# Mutating a minibinder against a Cohaesibacter DUF3168 protein

The target is a DUF3168 domain-containing protein from Cohaesibacter.

Target sequence: MTSLSSGALEQAILSSFKSDSALITLLGGVRLYDEPKRNAQFPYLTLTTSYSRDWSTGTETGEEHRIIITIWTAADDRSRQQDILARLRALLDAFEPDMTDHALINLLIERIELRPDRKNHLLQGIMQLRAVTERISN

Starting binder: DRPATPEELEYAKRYPELYRDELRGYIEKLERARTIDEAIEVLREIERDHPQFRRHVRYVIRRLRQ

Modelled complex:
Amino acid sequence: MTSLSSGALEQAILSSFKSDSALITLLGGVRLYDEPKRNAQFPYLTLTTSYSRDWSTGTETGEEHRIIITIWTAADDRSRQQDILARLRALLDAFEPDMTDHALINLLIERIELRPDRKNHLLQGIMQLRAVTERISN
Amino acid sequence: DRPATPEELEYAKRYPELYRDELRGYIEKLERARTIDEAIEVLREIERDHPQFRRHVRYVIRRLRQ
Repeated sequence: MTSLSSGALEQAILSSFKSDSALITLLGGVRLYDEPKRNAQFPYLTLTTSYSRDWSTGTETGEEHRIIITIWTAADDRSRQQDILARLRALLDAFEPDMTDHALINLLIERIELRPDRKNHLLQGIMQLRAVTERISN
Repeated sequence: DRPATPEELEYAKRYPELYRDELRGYIEKLERARTIDEAIEVLREIERDHPQFRRHVRYVIRRLRQ
């Protein structure tokens, strides 16, 4: 375990995505993973926390997280990429997690990049998020 | 209204520091604030001018008013 809140935040985001029928229809199923899958059918989505660091004050325990969401599609499926990215933006904009011991202080989409991989005939839609959490005192 | 403690001012500007390139002027105003209401007013300026930070701003204001 490398972070106080990264697991809770990842689960909250994934639960929000899994419960959204429009996103699931765009993906063609519940194809949400925590790492790239060699044999997964396109499209699919991966979500990882690339790092977390302490961001506490003198009185409050908090963390900063960089989260990478990647949408994997066939190379010629740019319109599907854009539809999925737009839906993710809407879901994240409305995101209100209920984490037991943590509060989400902020969640921002910092960049979106479409990255072709012509060698492997795929397209990656990469969404970089910055999140800040604070531990809740009971 | 009451005087802000150094800890409260550090708390109020800690998260804007992650976005210093965008929020430098507001951080400077926070550094000059003397009371809790002055700090809160700067945070509300951030919310008005940069709505993407509204969740942060509302959370911090609530904590400062305790």

Every structure and outcome here is a computer prediction, and none comes from an experiment.

Mutant 1. Predicted binding after Y15W, L18E and Y59V is worse than that of the starting binder, which remains the working design. Originally, binder Y15 and L18 rest against target W55, while binder Y59 covers target A103 and I105 and hydrogen-bonds to E134. The mutant cannot be placed reliably on the target, so the loss can't be traced to any one change.

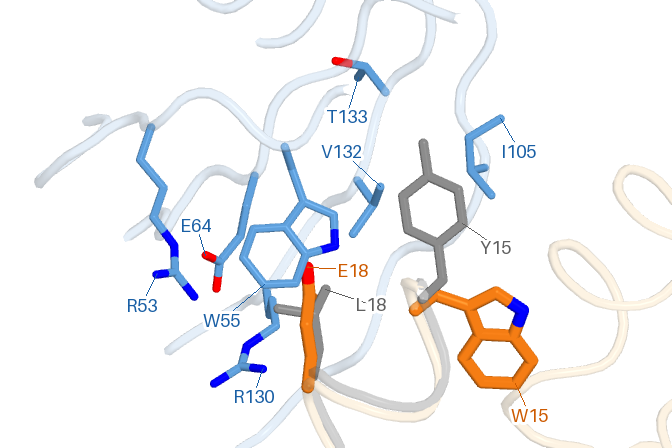
L18E and Y15W overlaid on the earlier design's pose, with old side chains gray, new ones orange, and target residues including W55, I105 and R130 blue. These views use one predicted model apiece and draw its polar contacts as dashes; some don't hold up in repeat predictions, and the text doesn't count them.

Mutant 2. What Q52E does, basically, is leave predicted binding as it was. Glutamine and glutamate are similar in shape, and both lie against target L108, so this loop position seems indifferent to the added charge. The mutation is not kept.

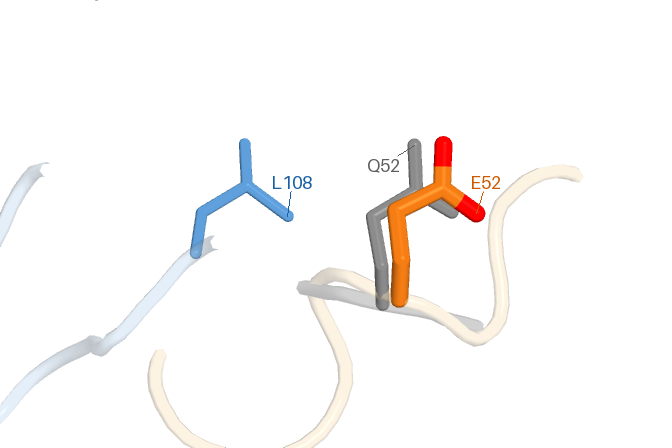
Q52E beside target L108.

Mutant 3. Benchmarked against the working design, the Y15E, H56Y and R65E mutant ranks far higher for predicted binding, and all three mutations carry forward. In helix 1, binder Y15 leans on target W55, I105 and V132, whereas E15 hydrogen-bonds to target W55 and N106 and forms a salt bridge with R130. In helix 4, binder Y56 keeps the histidine's backbone hydrogen bond to target I105, and position 65 makes no lasting contact either way. The new polar network is a plausible source of the gain, though this mutant doesn't isolate it.

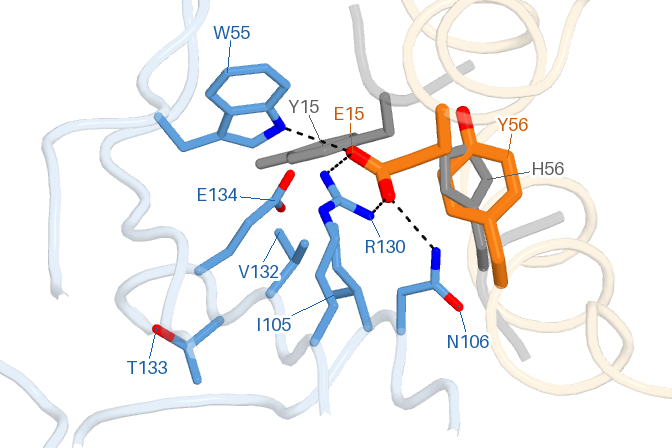
Y15E and H56Y with target W55, I105, N106 and R130.

Mutant 4. L18E and Y19V make predicted binding much weaker and are dropped. Binder E18 still touches target W55 but brings its negative charge close to target E64. In the adjoining loop, valine gives up the tyrosine's contact with target L108 and its hydrogen bond to R130. Charge repulsion and lost reach may both contribute.

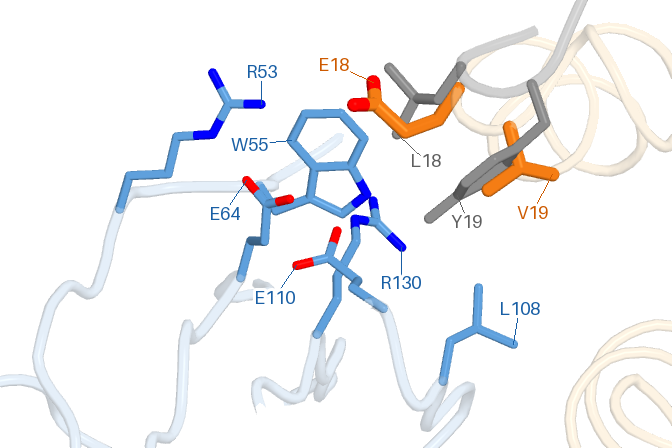
L18E and Y19V with target W55, E64, L108 and R130.

Mutant 5. The binder is modified through L18V, and its predicted affinity rises. Valine keeps the contact with target W55 and also meets target R130, suggesting that a compact hydrophobic side chain fits well here. Although binder R55 loses hydrogen bonds to the backbone of target L92 and D93, V18 joins the working design.

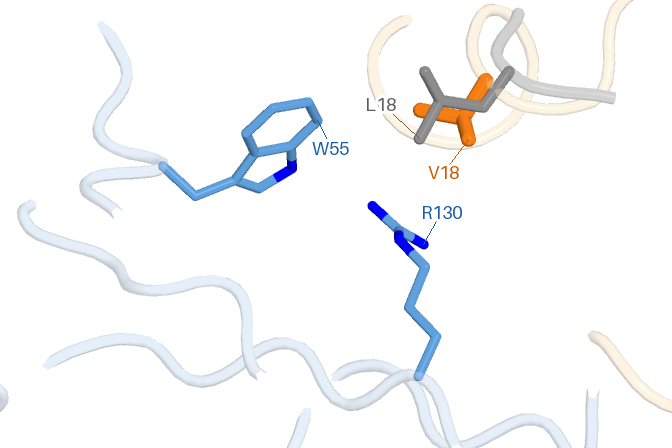
L18V with target W55 and R130.

Mutant 6. When it comes to Y11D, V18L and F53H, modelled binding stays about where it was. In helix 1, D11 loses the tyrosine's contacts with target T57 and E134, and L18 no longer meets target R130. Binder H53 touches target L108 as the phenylalanine does. Binder R55 regains its bonds to the target backbone, which may offset the losses. The working design is unchanged.

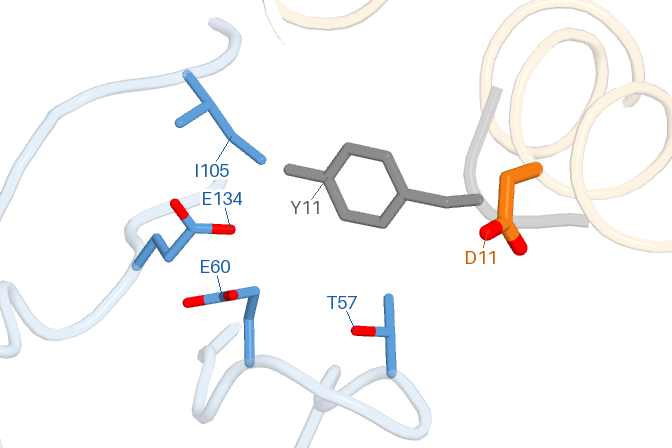
Y11D with target T57, E60 and E134.

Mutant 7. Predicted binding after Y19Q is worse than that of the working design, so Y19 stays. Glutamine still reaches target L108 but neither lies against target R130 nor hydrogen-bonds to it, and binder E15 loses its bond to target W55. Tyrosine's ring and hydroxyl probably help organize this whole patch.

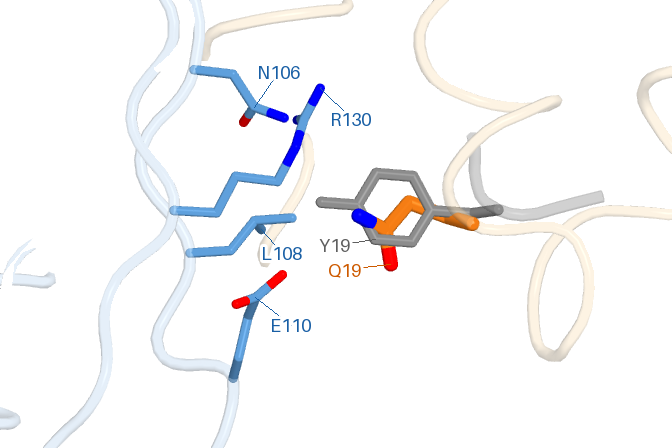
Y19Q with target L108, E110 and R130.

Mutant 8. What R14Q, Y19R and F53Y do is sharply reduce predicted binding, and none is kept. In helix 1, Q14 retains target T57 but loses the arginine's hold on target W55. Binder R19 gains a salt bridge to target E110 while sitting near the positive R130, a likely penalty. Binder Y53 preserves the contact with target L108.

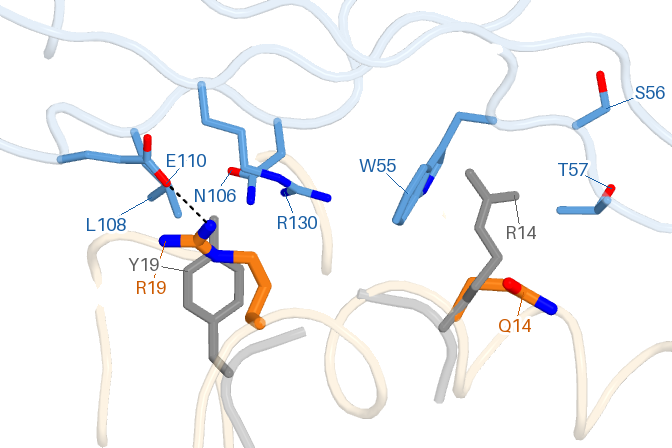
Y19R and R14Q with target W55, T57, E110 and R130.

Mutant 9. Set against the working design, Y56K ranks far lower for computed binding and is discarded. Binder Y56 rests on target N106 and pairs its backbone with that of I105, in a target strand. With lysine, no dependable binding arrangement emerges. Lysine has the same backbone groups, so the ring shared by tyrosine and histidine may be what supports the pairing.

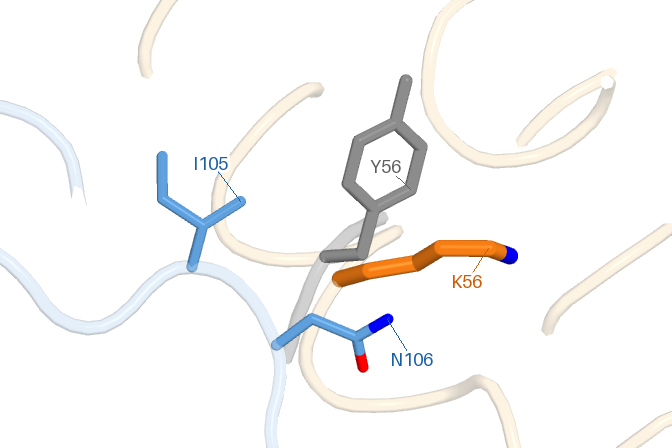
Y56K with target I105 and N106.

Mutant 10. E15D makes predicted binding weaker, so E15 stays. Aspartate keeps the hydrogen bonds to target W55 and N106 and the salt bridge to R130, so these contacts don't explain the drop. Its shorter reach might strain the fit, and neighbouring binder R14 does slip off target T57.

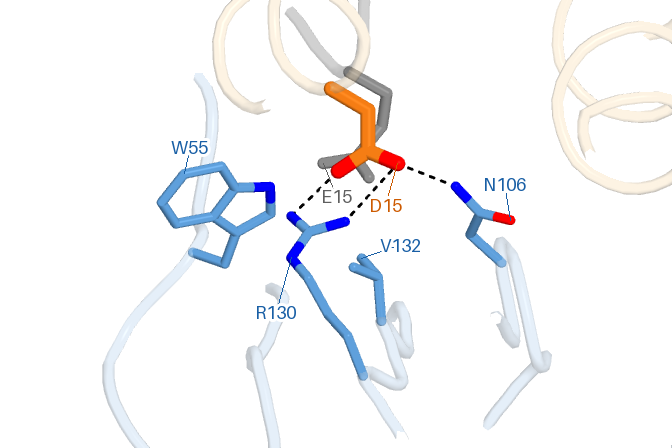
E15D with target W55, N106 and R130.

Mutant 11. The binder is modified through Q52E and Y59H, and its expected affinity rises. Both enter the working design. Binder E52 stays against target L108. In helix 4, H59 keeps the contact with target I105 and the hydrogen bond to E134, while leaving A103. Elsewhere, binder Y19 gains a hydrogen bond to target E110, and binder R54 a salt bridge to target E96. Y59H is the likelier contributor, since Q52E alone is neutral, though that comparison uses an earlier design.

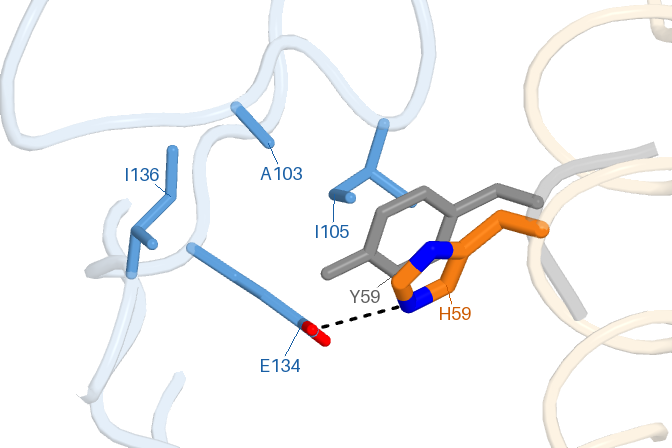
Y59H with target A103, I105 and E134.

Mutant 12. Now, with R14I, E15Q and R55N, predicted binding gets much worse, and the mutant is set aside. Binder I14 lets go of target W55, and binder Q15 trades the salt bridge with target R130 for a hydrogen bond. In helix 4, R55 bonds to the backbone of target L92, D93 and F95 and pairs with E96, but the shorter asparagine keeps only F95. Any of these losses could matter.

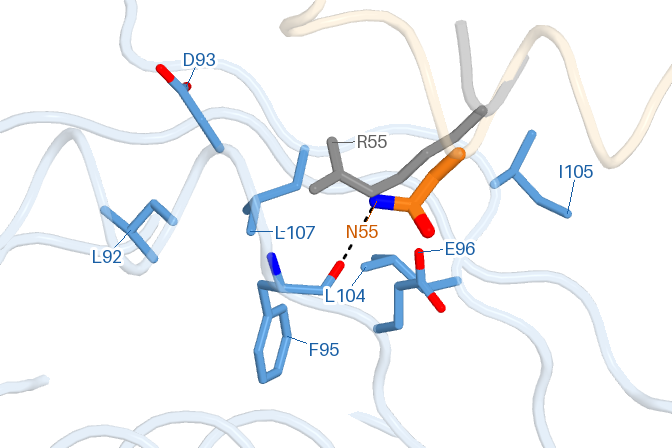
R55N with target L92, D93, F95 and E96.

Mutant 13. What R55M does is leave computed binding roughly as it was. Methionine gives up the arginine's polar bonds but lies along target L104, I105, N106 and L107. Broader packing apparently makes up the difference. The working design keeps R55.

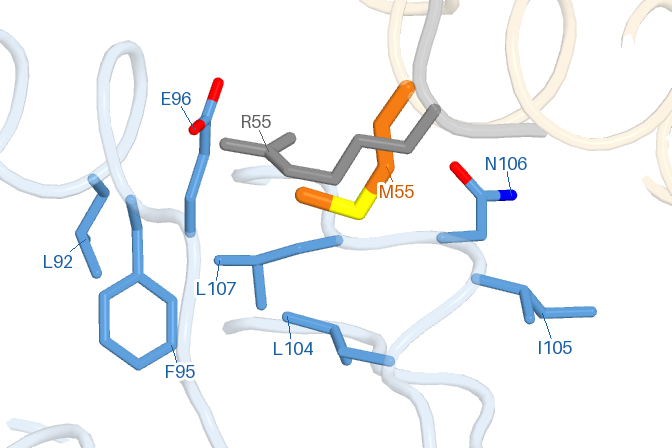
R55M with target E96, L104, I105, N106 and L107.

Mutant 14. Compared with the working design, the E15M, E52F and Y56S mutant ranks far lower for predicted binding and is not adopted. Its position on the target is too uncertain to read new contacts. Methionine cannot reproduce binder E15's salt bridge to target R130, and serine removes the ring beside target N106, so both are plausible causes. The effect of E52F, at the target L108 contact, is unknown.

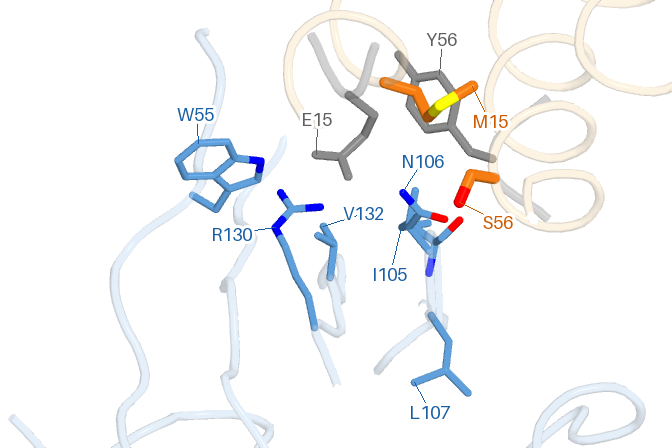
Y56S and E15M overlaid on the earlier design's pose, with target W55, I105, N106 and R130.

Mutant 15. R55F and H59Y make modelled binding much weaker, and neither is kept. Binder F55 touches target F95, L104 and L107 but loses the arginine's hydrogen bonds and salt bridge. Binder Y59 has the same partners as the histidine, while binder Y56 stops packing against target I105. A rigid ring may fit position 55 less well than flexible methionine, but the reversal at 59 could share the blame.

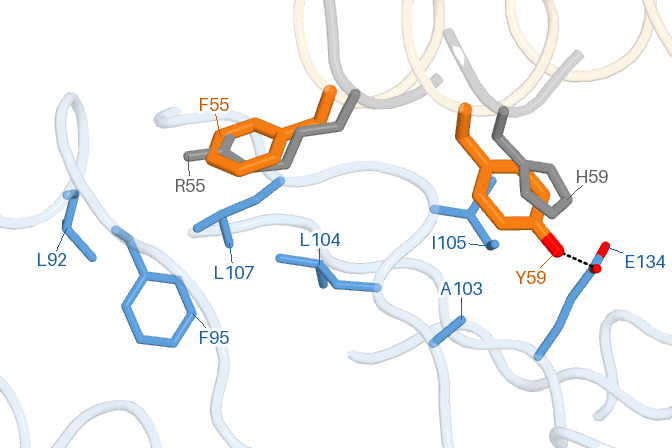
R55F and H59Y with target F95, L104, I105 and E134.

Mutant 16. The binder is modified through E15Q, Y56D and R63Y, and its predicted affinity falls steeply, so the working design stands. The mutations remove the charge facing target R130, the ring beside target N106, and the helix 4 arginine that pairs with target E60. No trustworthy complex emerges to separate their effects.

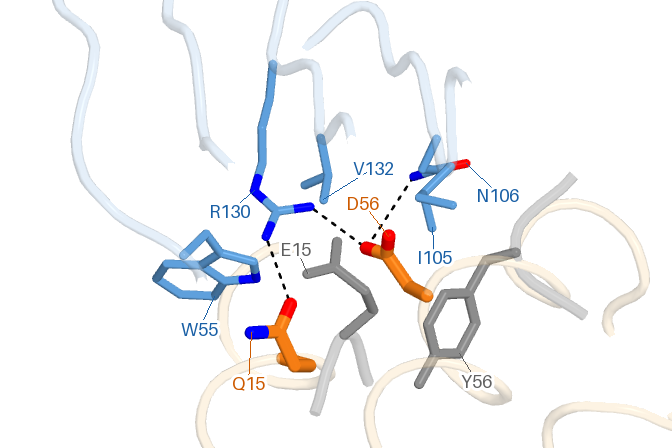
E15Q and Y56D with target W55, I105, N106 and R130.

Mutant 17. When it comes to R55V, predicted binding gets worse, and R55 is retained. Valine touches target L104 and N106, but seems too short to replace the arginine's polar bonds with packing as broad as methionine's. Binder R54 also loses its salt bridge to target E96.

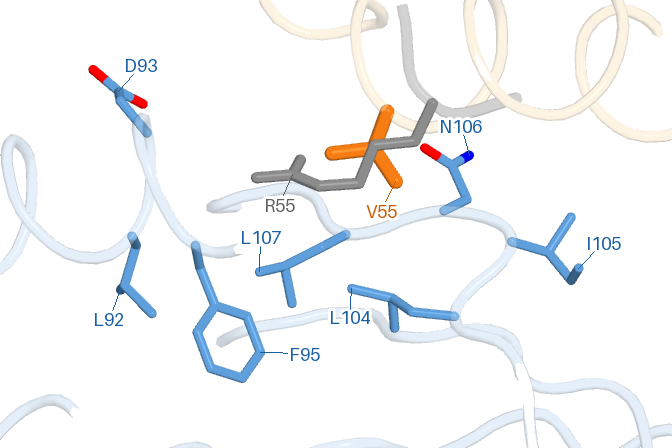
R55V with target D93, F95, L104 and N106.

The best design overall is mutant 11, which carries Y15E, L18V, Q52E, H56Y, Y59H and R65E and is predicted to bind far better than the starting binder.

Final binder: DRPATPEELEYAKREPEVYRDELRGYIEKLERARTIDEAIEVLREIERDHPEFRRYVRHVIRRLEQ

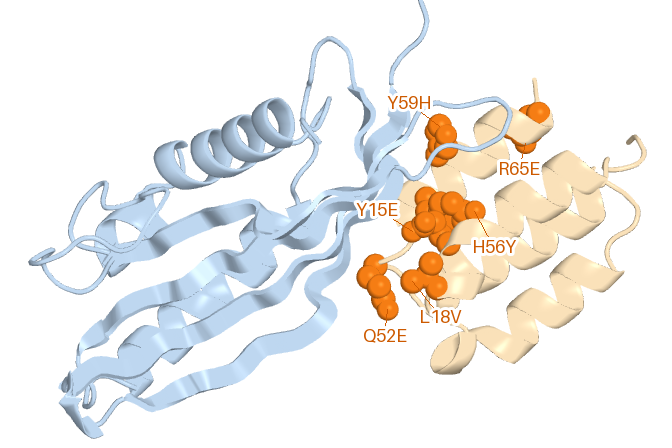
The final complex, with the target pale blue, the binder pale orange, and side chains that differ from the start as orange spheres.

Around target W55, N106 and R130, the predictions favor glutamate at binder position 15, where even aspartate falls short. Beside it, they favor a small hydrophobic valine at 18 and a tyrosine at 19 that spans target L108 and R130. Binder R14 holds the target backbone nearby, though it is never tested alone. Mutants that put like charges together, with an acid at 18 near target E64 or an arginine at 19 near target R130, fare badly, albeit alongside other changes.

Along the target strand containing I105, the predictions favor a ring at binder position 56, with tyrosine in the best design. Every mutant with lysine, serine or aspartate there loses a reliable fit. Binder position 55 appears to need a long, flexible side chain, either arginine for polar bonds or methionine for packing, and short ones such as valine are best avoided. With less direct evidence, the predictions also favor histidine at 59 facing target E134, and arginines at 54 and 63 facing the target's acidic D93, E96 and E60.